# Rhodanese and a nanobody: which side chains suit the interface?

The target is rhodanese from Aerococcus.

Target sequence: MNQVTIEEFYDIVKADGSVNILDVRPRELYEEGHVPGAVHFPLSEIEDHLDDLDKDQVYYVICHDGKGSKKGTEILDKNGFNAINVEKGVPDYPGELEK

Starting nanobody, numbered straight along the chain: QVQLVESGGGLVQTGGSLRLSCAASGRTSDIYFMGWFRQAPGKEREFVSSIYLRGGFIFYANSVKGRFTISRDNAKNTVYLQMNSLKAEDTAVYYCAAKLDNLLRTRRPDAYDYWGQGTQVTVSS

Predicted structure:
Amino acid sequence: MNQVTIEEFYDIVKADGSVNILDVRPRELYEEGHVPGAVHFPLSEIEDHLDDLDKDQVYYVICHDGKGSKKGTEILDKNGFNAINVEKGVPDYPGELEK
Amino acid sequence: QVQLVESGGGLVQTGGSLRLSCAASGRTSDIYFMGWFRQAPGKEREFVSSIYLRGGFIFYANSVKGRFTISRDNAKNTVYLQMNSLKAEDTAVYYCAAKLDNLLRTRRPDAYDYWGQGTQVTVSS
Repeated sequence: MNQVTIEEFYDIVKADGSVNILDVRPRELYEEGHVPGAVHFPLSEIEDHLDDLDKDQVYYVICHDGKGSKKGTEILDKNGFNAINVEKGVPDYPGELEK
Repeated sequence: QVQLVESGGGLVQTGGSLRLSCAASGRTSDIYFMGWFRQAPGKEREFVSSIYLRGGFIFYANSVKGRFTISRDNAKNTVYLQMNSLKAEDTAVYYCAAKLDNLLRTRRPDAYDYWGQGTQVTVSS
């Protein structure tokens, strides 16, 4: 499984604001605040909407505490997508969040 | 309360290029994704490309990858579709669409809340 620490992830987002970030948390948590540029892709719906992703792109997967994003990354890996798990989660993100 | 106006369509030869524009007005701060769909006579509206306005997500239908490029100018509330290496099968009415939801579900027409009137693209030999 490919993964990065939350600190490495922060550096990546700062350097390239156009990285693809999938937030797999429930909608309520996503709406309270998320990493800038993150799109909502809830864990419970991933397998139903794989057609919305592109196998040629790399996706960073983030959740609240690292457990949901690890599961989400495993689902994406199993289905042939290029996914990177973000260790820890949104509460540990050192940057400003957006709503 | 969102209005979308497409422009840039026309007649072009096979192998040629066109650039489509879609200007959004109204409550544009509520838009999360903009996309391009197309509809040929006798066919259903099909996904072409989409772009997330608040990040780096960009998607293409497999049939246009490498030939079409979507881009945005947030200051003008406009997205563009650069269409290169055009083929006869690209002939269609091209529609701009806006999605007011940040859920990643961009390839289905029913995920989009507002639509433009369309612009005709005709590719001939």

Every structure and outcome below is computed by a structure prediction model, and none has been confirmed by experiment.

## The CDR3 tip and target residues H40 to L53

Is L103W, a swap in CDR3 of the starting design, predicted to be beneficial, detrimental or neutral?

Detrimental, by a plain margin. The binder's L103 packs against the target's P42. W103 covers more, reaching H40, P42 and E45, but its neighbors pay: R105 no longer packs on H49, and T106 and R107 lose their backbone H-bonds to D52. The larger ring probably disturbs the rest of the loop. L103 stays in the current lead.

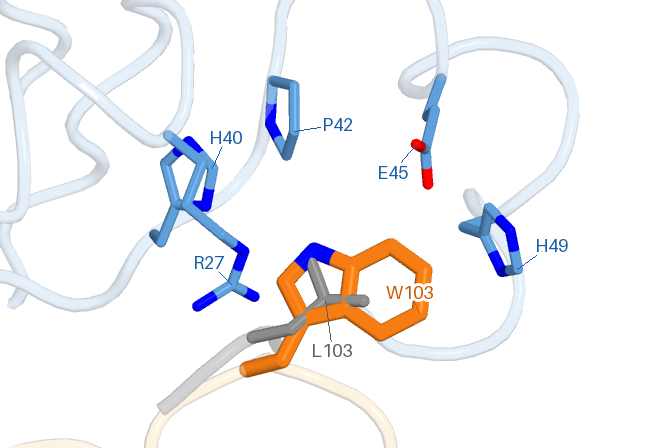
Close-up of L103W with target residues R27, H40, P42, E45 and H49; the old side chain is gray, the new one orange and the target blue. Each close-up shows one of several predicted models, with close polar atoms joined by dashes; the text goes by what most predictions agree on, which may be fewer bonds.

Is R107Y, further along CDR3, a predicted gain-of-affinity substitution?

No, it is predicted to reduce affinity, and by a lot. The side chain of R107 H-bonds to the backbone of the target's D51, while its own backbone H-bonds to D52. With Y107 the model finds no placement it trusts, so there are no new contacts to read. A likely factor is the loss of a positive charge beside acidic residues. R107 stays.

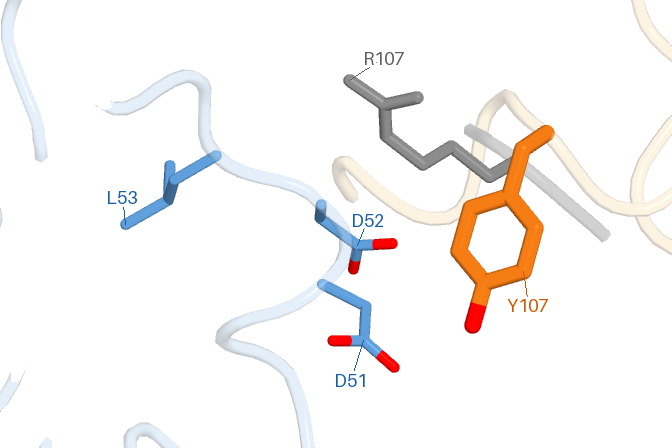
Close-up of R107Y with target residues D51, D52 and L53.

## The CDR2 turn and target loop G17 to N20

Does G56E, in CDR2, compromise predicted recognition of the target?

Yes, severely. G56 has no side chain and only grazes the target's G17, S18 and N20. With E56 the model again offers no dependable pose. A long, charged side chain may be too much for a spot where glycine already sits close to the loop. The current lead keeps G56.

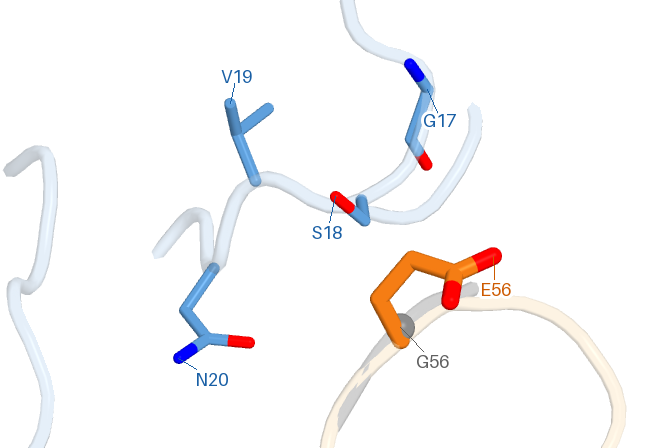
Close-up of G56E with target residues G17, S18, V19 and N20.

At the same position, is G56S predicted to be beneficial, detrimental or neutral?

Beneficial, by a large margin. Where glycine made only faint contact, the side chain of S56 H-bonds to the backbone of the target's S18 and V19 and to N20, and it also packs on S18. A small polar group seems to suit this loop, adding H-bonds with little bulk. G56S joins the current lead.

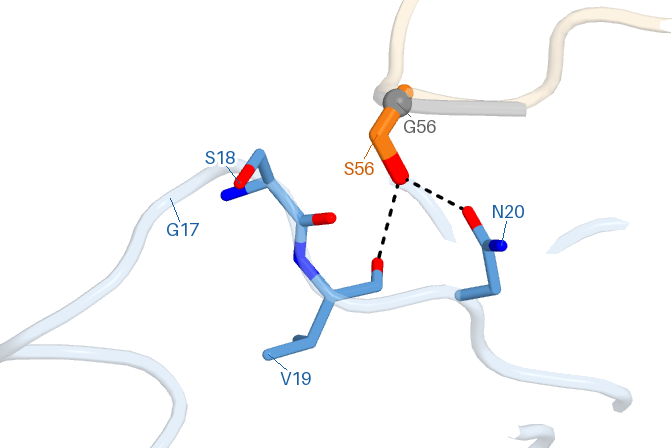
Close-up of G56S with target residues G17, S18, V19 and N20.

## Along CDR2, from position 54 to 59

Is R54Y a predicted gain-of-affinity substitution?

Yes, predicted affinity improves clearly. R54 does little more than brush the target's G37 and K99. Y54 packs on P36 and G37 and H-bonds to E98, probably because it brings both an aromatic ring and a polar hydroxyl. Nearby, F57 gains a backbone H-bond to N20 and F59 packs on D54. There are costs too: F33 leaves V39, and Y52 and S56 lose H-bonds to the backbone of A38 and S18. R54Y joins G56S in the current lead.

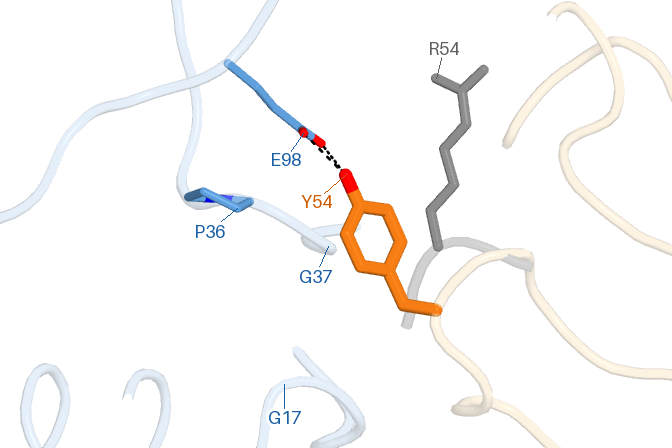
Close-up of R54Y, the old binder laid onto the new pose, with target residues G17, P36, G37 and E98.

Does I58R compromise predicted recognition?

Yes, heavily. The backbone of residue 58 H-bonds to the target's Q57 before and after, so that link is not what changes. The visible damage is at Y54, which loses P36, G37 and E98, while F33 and S56 pick up contacts that do not make up for it. How R58 causes this is not clear from the contacts. I58 stays.

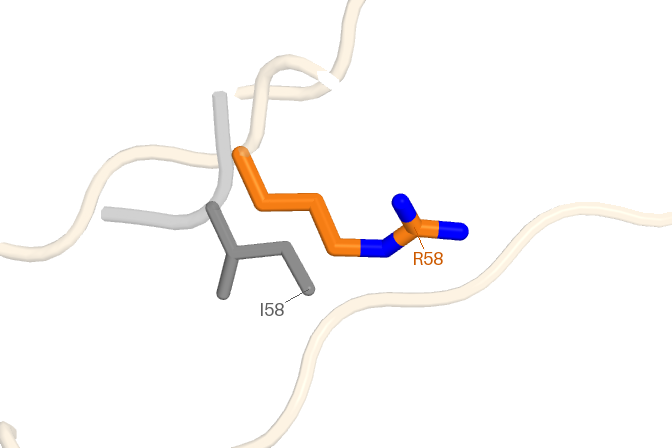
Close-up of I58R, with no target residue near enough to be drawn.

Is G55L, at the turn of CDR2, predicted to be beneficial, detrimental or neutral?

Strongly detrimental. G55 only skims the target's S18, and with L55 the model reaches no reliable pose. The simplest inference is size: a bulky side chain now occupies a place where there was none. The current lead keeps G55.

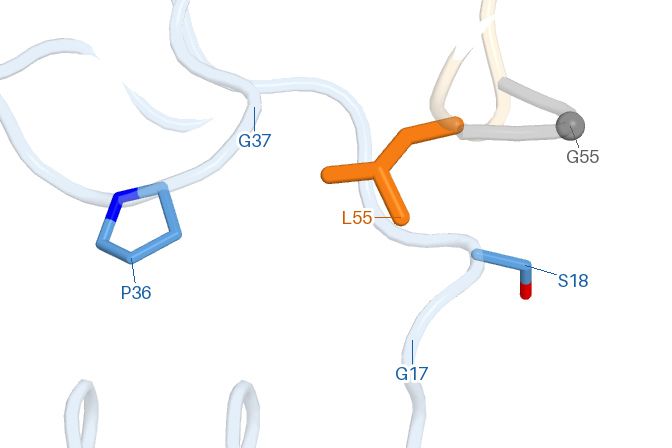
Close-up of G55L with target residues G17, S18, P36 and G37.

Is Y54F a predicted gain-of-affinity substitution?

No, predicted affinity falls, by a plain rather than a large step. F54 still packs on the target's P36 and G37 and adds G17, but the H-bond to E98 is gone. Since the two side chains differ only by a hydroxyl, that polar group probably earns its place. Y54 stays.

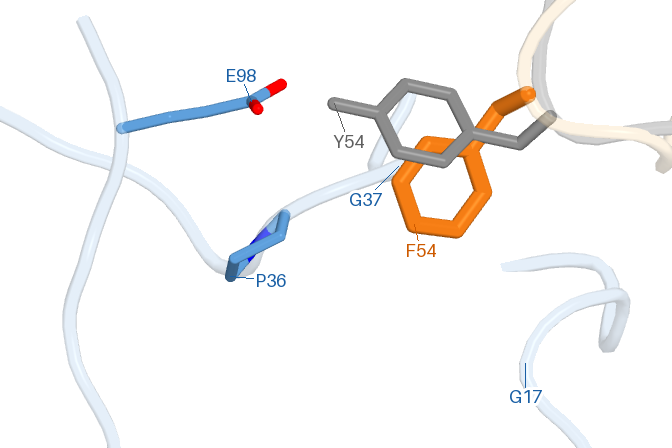
Close-up of Y54F with target residues G17, P36, G37 and E98.

Does F57I compromise predicted recognition?

Yes, to a large degree. F57 packs on five target residues, N20, I21, L22, V39 and Y59, and its backbone H-bonds to N20. I57 leaves the model without a confident placement. Isoleucine is also greasy but smaller and has no ring, so it may fill this patch poorly. F57 stays.

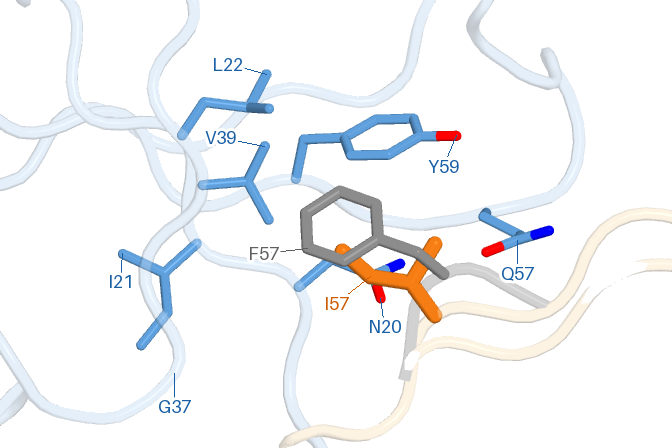
Close-up of F57I, laid onto the earlier design's pose, with target residues N20, I21, L22, G37, V39, Q57 and Y59.

Is F59I predicted to be beneficial, detrimental or neutral?

Detrimental, and strongly so. F59 packs on the target's L53 and D54; I59 packs on D52 and L53 instead. Y54 also loses P36, G37 and E98, although F33, Y52 and S56 gain contacts. Losing the aromatic ring may matter, but the upset at Y54 could account for much of the drop. F59 stays.

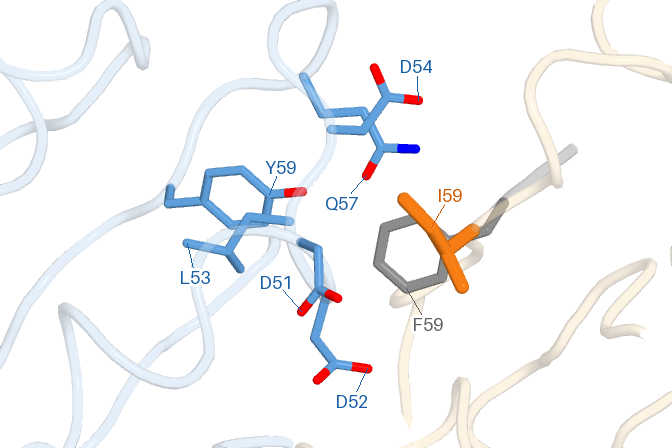
Close-up of F59I with target residues D51, D52, L53, D54, Q57 and Y59.

## The start of CDR3

Is K99I, in the binder's CDR3, a predicted gain-of-affinity substitution?

Yes, predicted affinity improves clearly. Neither K99 nor I99 holds a steady contact with the target, so any benefit must be indirect. Elsewhere F33 packs on V39, Y52 H-bonds to the backbone of A38, and D101 forms a salt bridge with R27. Why this swap would bring those about is not shown. K99I joins G56S and R54Y in the current lead.

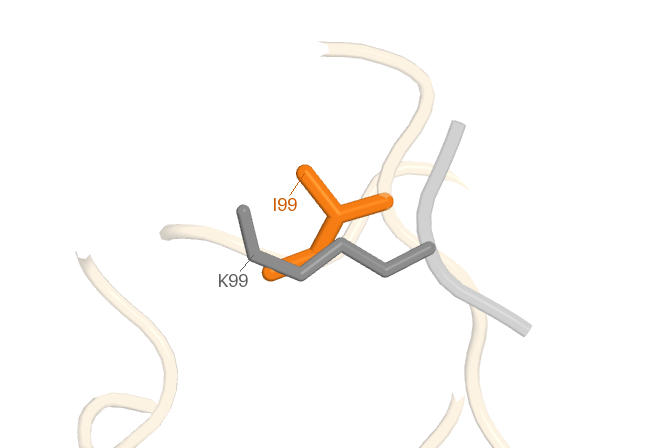
Close-up of K99I, with no target residue near enough to be drawn.

## CDR2 against the target's P36 to V39 and L53 to D54

Does Y54D compromise predicted recognition?

Yes, badly. Y54 packs on the target's P36, G37 and E98 and H-bonds to E98. D54 keeps only a faint touch on G37. Aspartate has no ring, and its negative charge is likely to be unwelcome near the equally negative E98. Y54 stays.

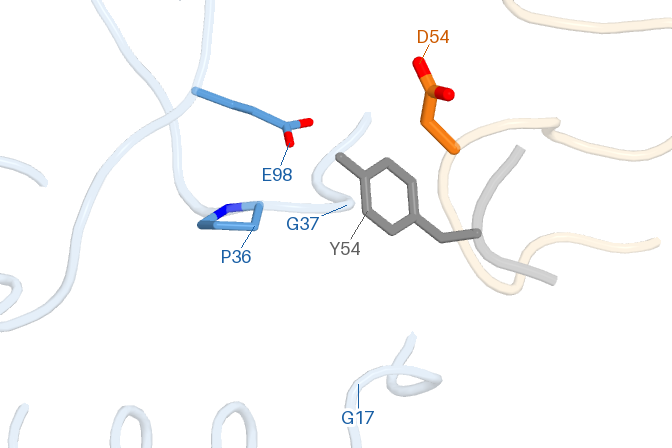
Close-up of Y54D with target residues G17, P36, G37 and E98.

Is F59Q predicted to be beneficial, detrimental or neutral?

Detrimental, by a large margin. The side chain of Q59 gains an H-bond to the backbone of the target's D52, but the packing of F59 on L53 and D54 disappears, and Y54 lets go of P36. One polar contact apparently does not repay the lost aromatic surface. F59 stays.

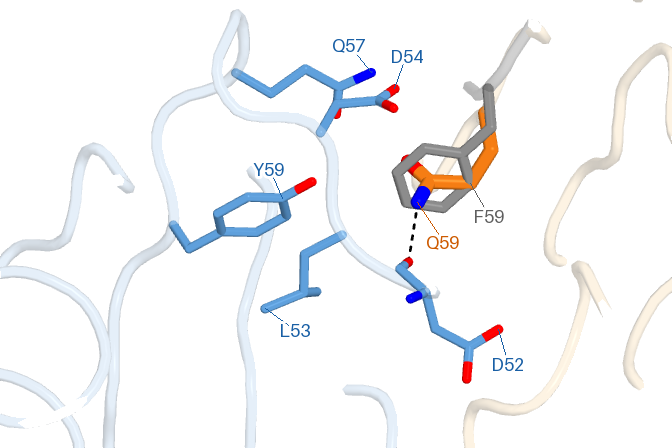
Close-up of F59Q with target residues D52, L53, D54, Q57 and Y59.

Is Y52D a predicted gain-of-affinity substitution?

No, predicted affinity drops sharply. Y52 packs on the target's G37 and V39 and its side chain H-bonds to the backbone of A38; D52 in the binder merely grazes G37. Y54 also loses P36 and F57 its backbone H-bond to N20, while R107 gains one to the backbone of D51. A short, charged group is probably a poor match for greasy V39. Y52 stays.

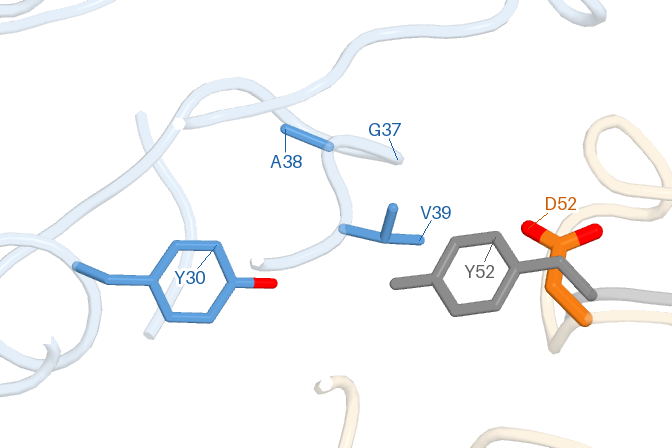
Close-up of Y52D with target residues Y30, G37, A38 and V39.

## CDR3 and CDR2 side by side

Does R105Y, in CDR3, compromise predicted recognition?

Yes, to a plain extent. R105 forms a salt bridge with the target's E45 and both H-bonds to and packs on H49. Y105 keeps the H49 contacts and H-bonds to E45, but it has no positive charge to pair with that acid, which may explain part of the loss. L103 also leaves P42, and L104 trades its backbone H-bond with H40 for packing on L53. R105 stays.

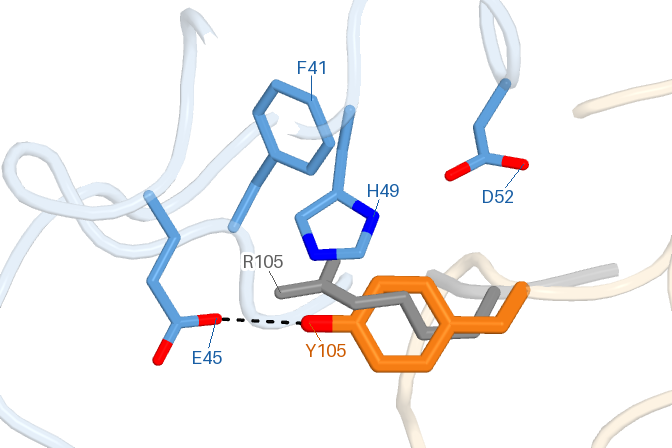
Close-up of R105Y with target residues F41, E45, H49 and D52.

Is S56G, in CDR2, predicted to be beneficial, detrimental or neutral?

Detrimental, by a plain margin. S56 packs on the target's S18 and N20, whereas G56 barely meets that loop. Y54 loses P36, G37 and E98 as well, and R107 gains an H-bond to the backbone of D51. Removing the small polar side chain probably costs local contact, though the change at Y54 may contribute. S56 stays.

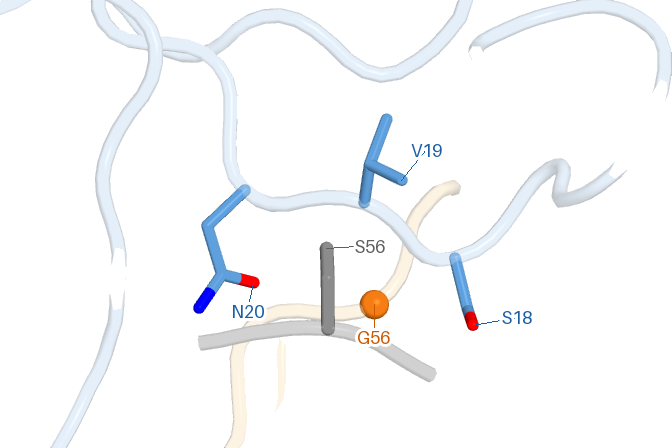
Close-up of S56G with target residues S18, V19 and N20.

Is L103I, in CDR3, a predicted gain-of-affinity substitution?

No, predicted affinity declines plainly. L103 packs on the target's H40 and P42; I103 has only slight contact with R27, V39 and H40. L104 loses V39 and its backbone H-bond with H40, and new contacts from L104 to D52 and R107 to D51 do not compensate. Both side chains are greasy and equal in size, so shape seems to matter. L103 stays.

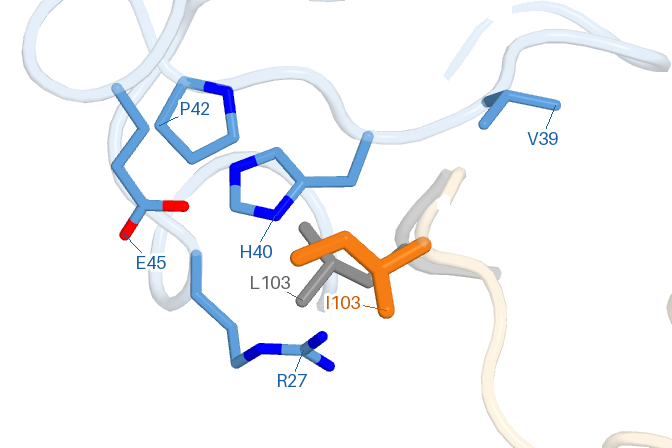
Close-up of L103I with target residues R27, V39, H40, P42 and E45.

Does R105N compromise predicted recognition?

Yes, heavily. N105 gives up the salt bridge with the target's E45 and all contact with H49, and packs on D52 instead. L103 again leaves P42 and L104 its backbone H-bond with H40, while R107 reaches the backbone of D51. Asparagine is shorter and uncharged, so it probably cannot replace arginine here. R105 stays.

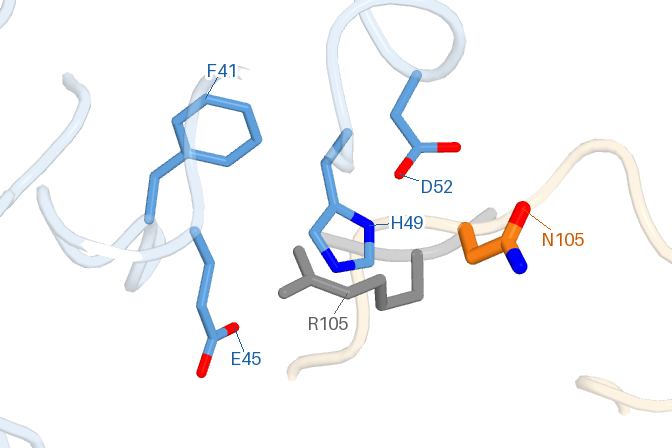
Close-up of R105N with target residues F41, E45, H49 and D52.

## The whole interface

Which variant leads at the end? The one carrying R54Y+G56S+K99I, predicted to be far better than the starting design.

Final sequence: QVQLVESGGGLVQTGGSLRLSCAASGRTSDIYFMGWFRQAPGKEREFVSSIYLYGSFIFYANSVKGRFTISRDNAKNTVYLQMNSLKAEDTAVYYCAAILDNLLRTRRPDAYDYWGQGTQVTVSS

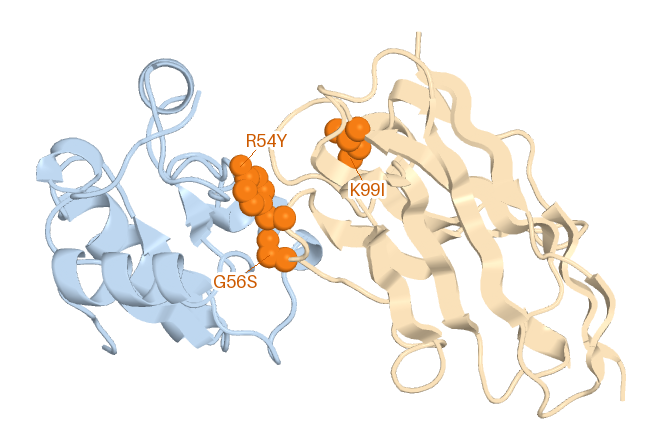
The whole final complex, target pale blue and binder pale orange, with the side chains that differ from the start as orange spheres.

## What this target wants from a binder

What do the predictions favor in CDR2? Aromatic side chains at 52, 54, 57 and 59, facing the target's V39, its P36 to G37 stretch, the N20 to L22 strand, and L53 to D54. At 54 a hydroxyl helps as well, apparently through E98. Position 56 favors a small polar serine over either glycine or glutamate, and 55 favors glycine over leucine. Isoleucine is preferred to arginine at 58, for reasons the contacts leave open. The case for a ring at 59 is less certain, because both swaps there also disturb Y54.

And in CDR3? Leucine at 103, since both a larger ring and a differently branched side chain fare worse, and arginine at 105 and 107, close to the acidic E45, D51, D52 and D54. Isoleucine at 99 is favored without touching the target, so it teaches less about contact chemistry.

What is best avoided? The predictions speak against aspartate at 52 or 54, bulk at the CDR2 turn, and loss of positive charge at 105 or 107. They also warn that a swap can gain contacts of its own and still lose overall when its neighbors shift.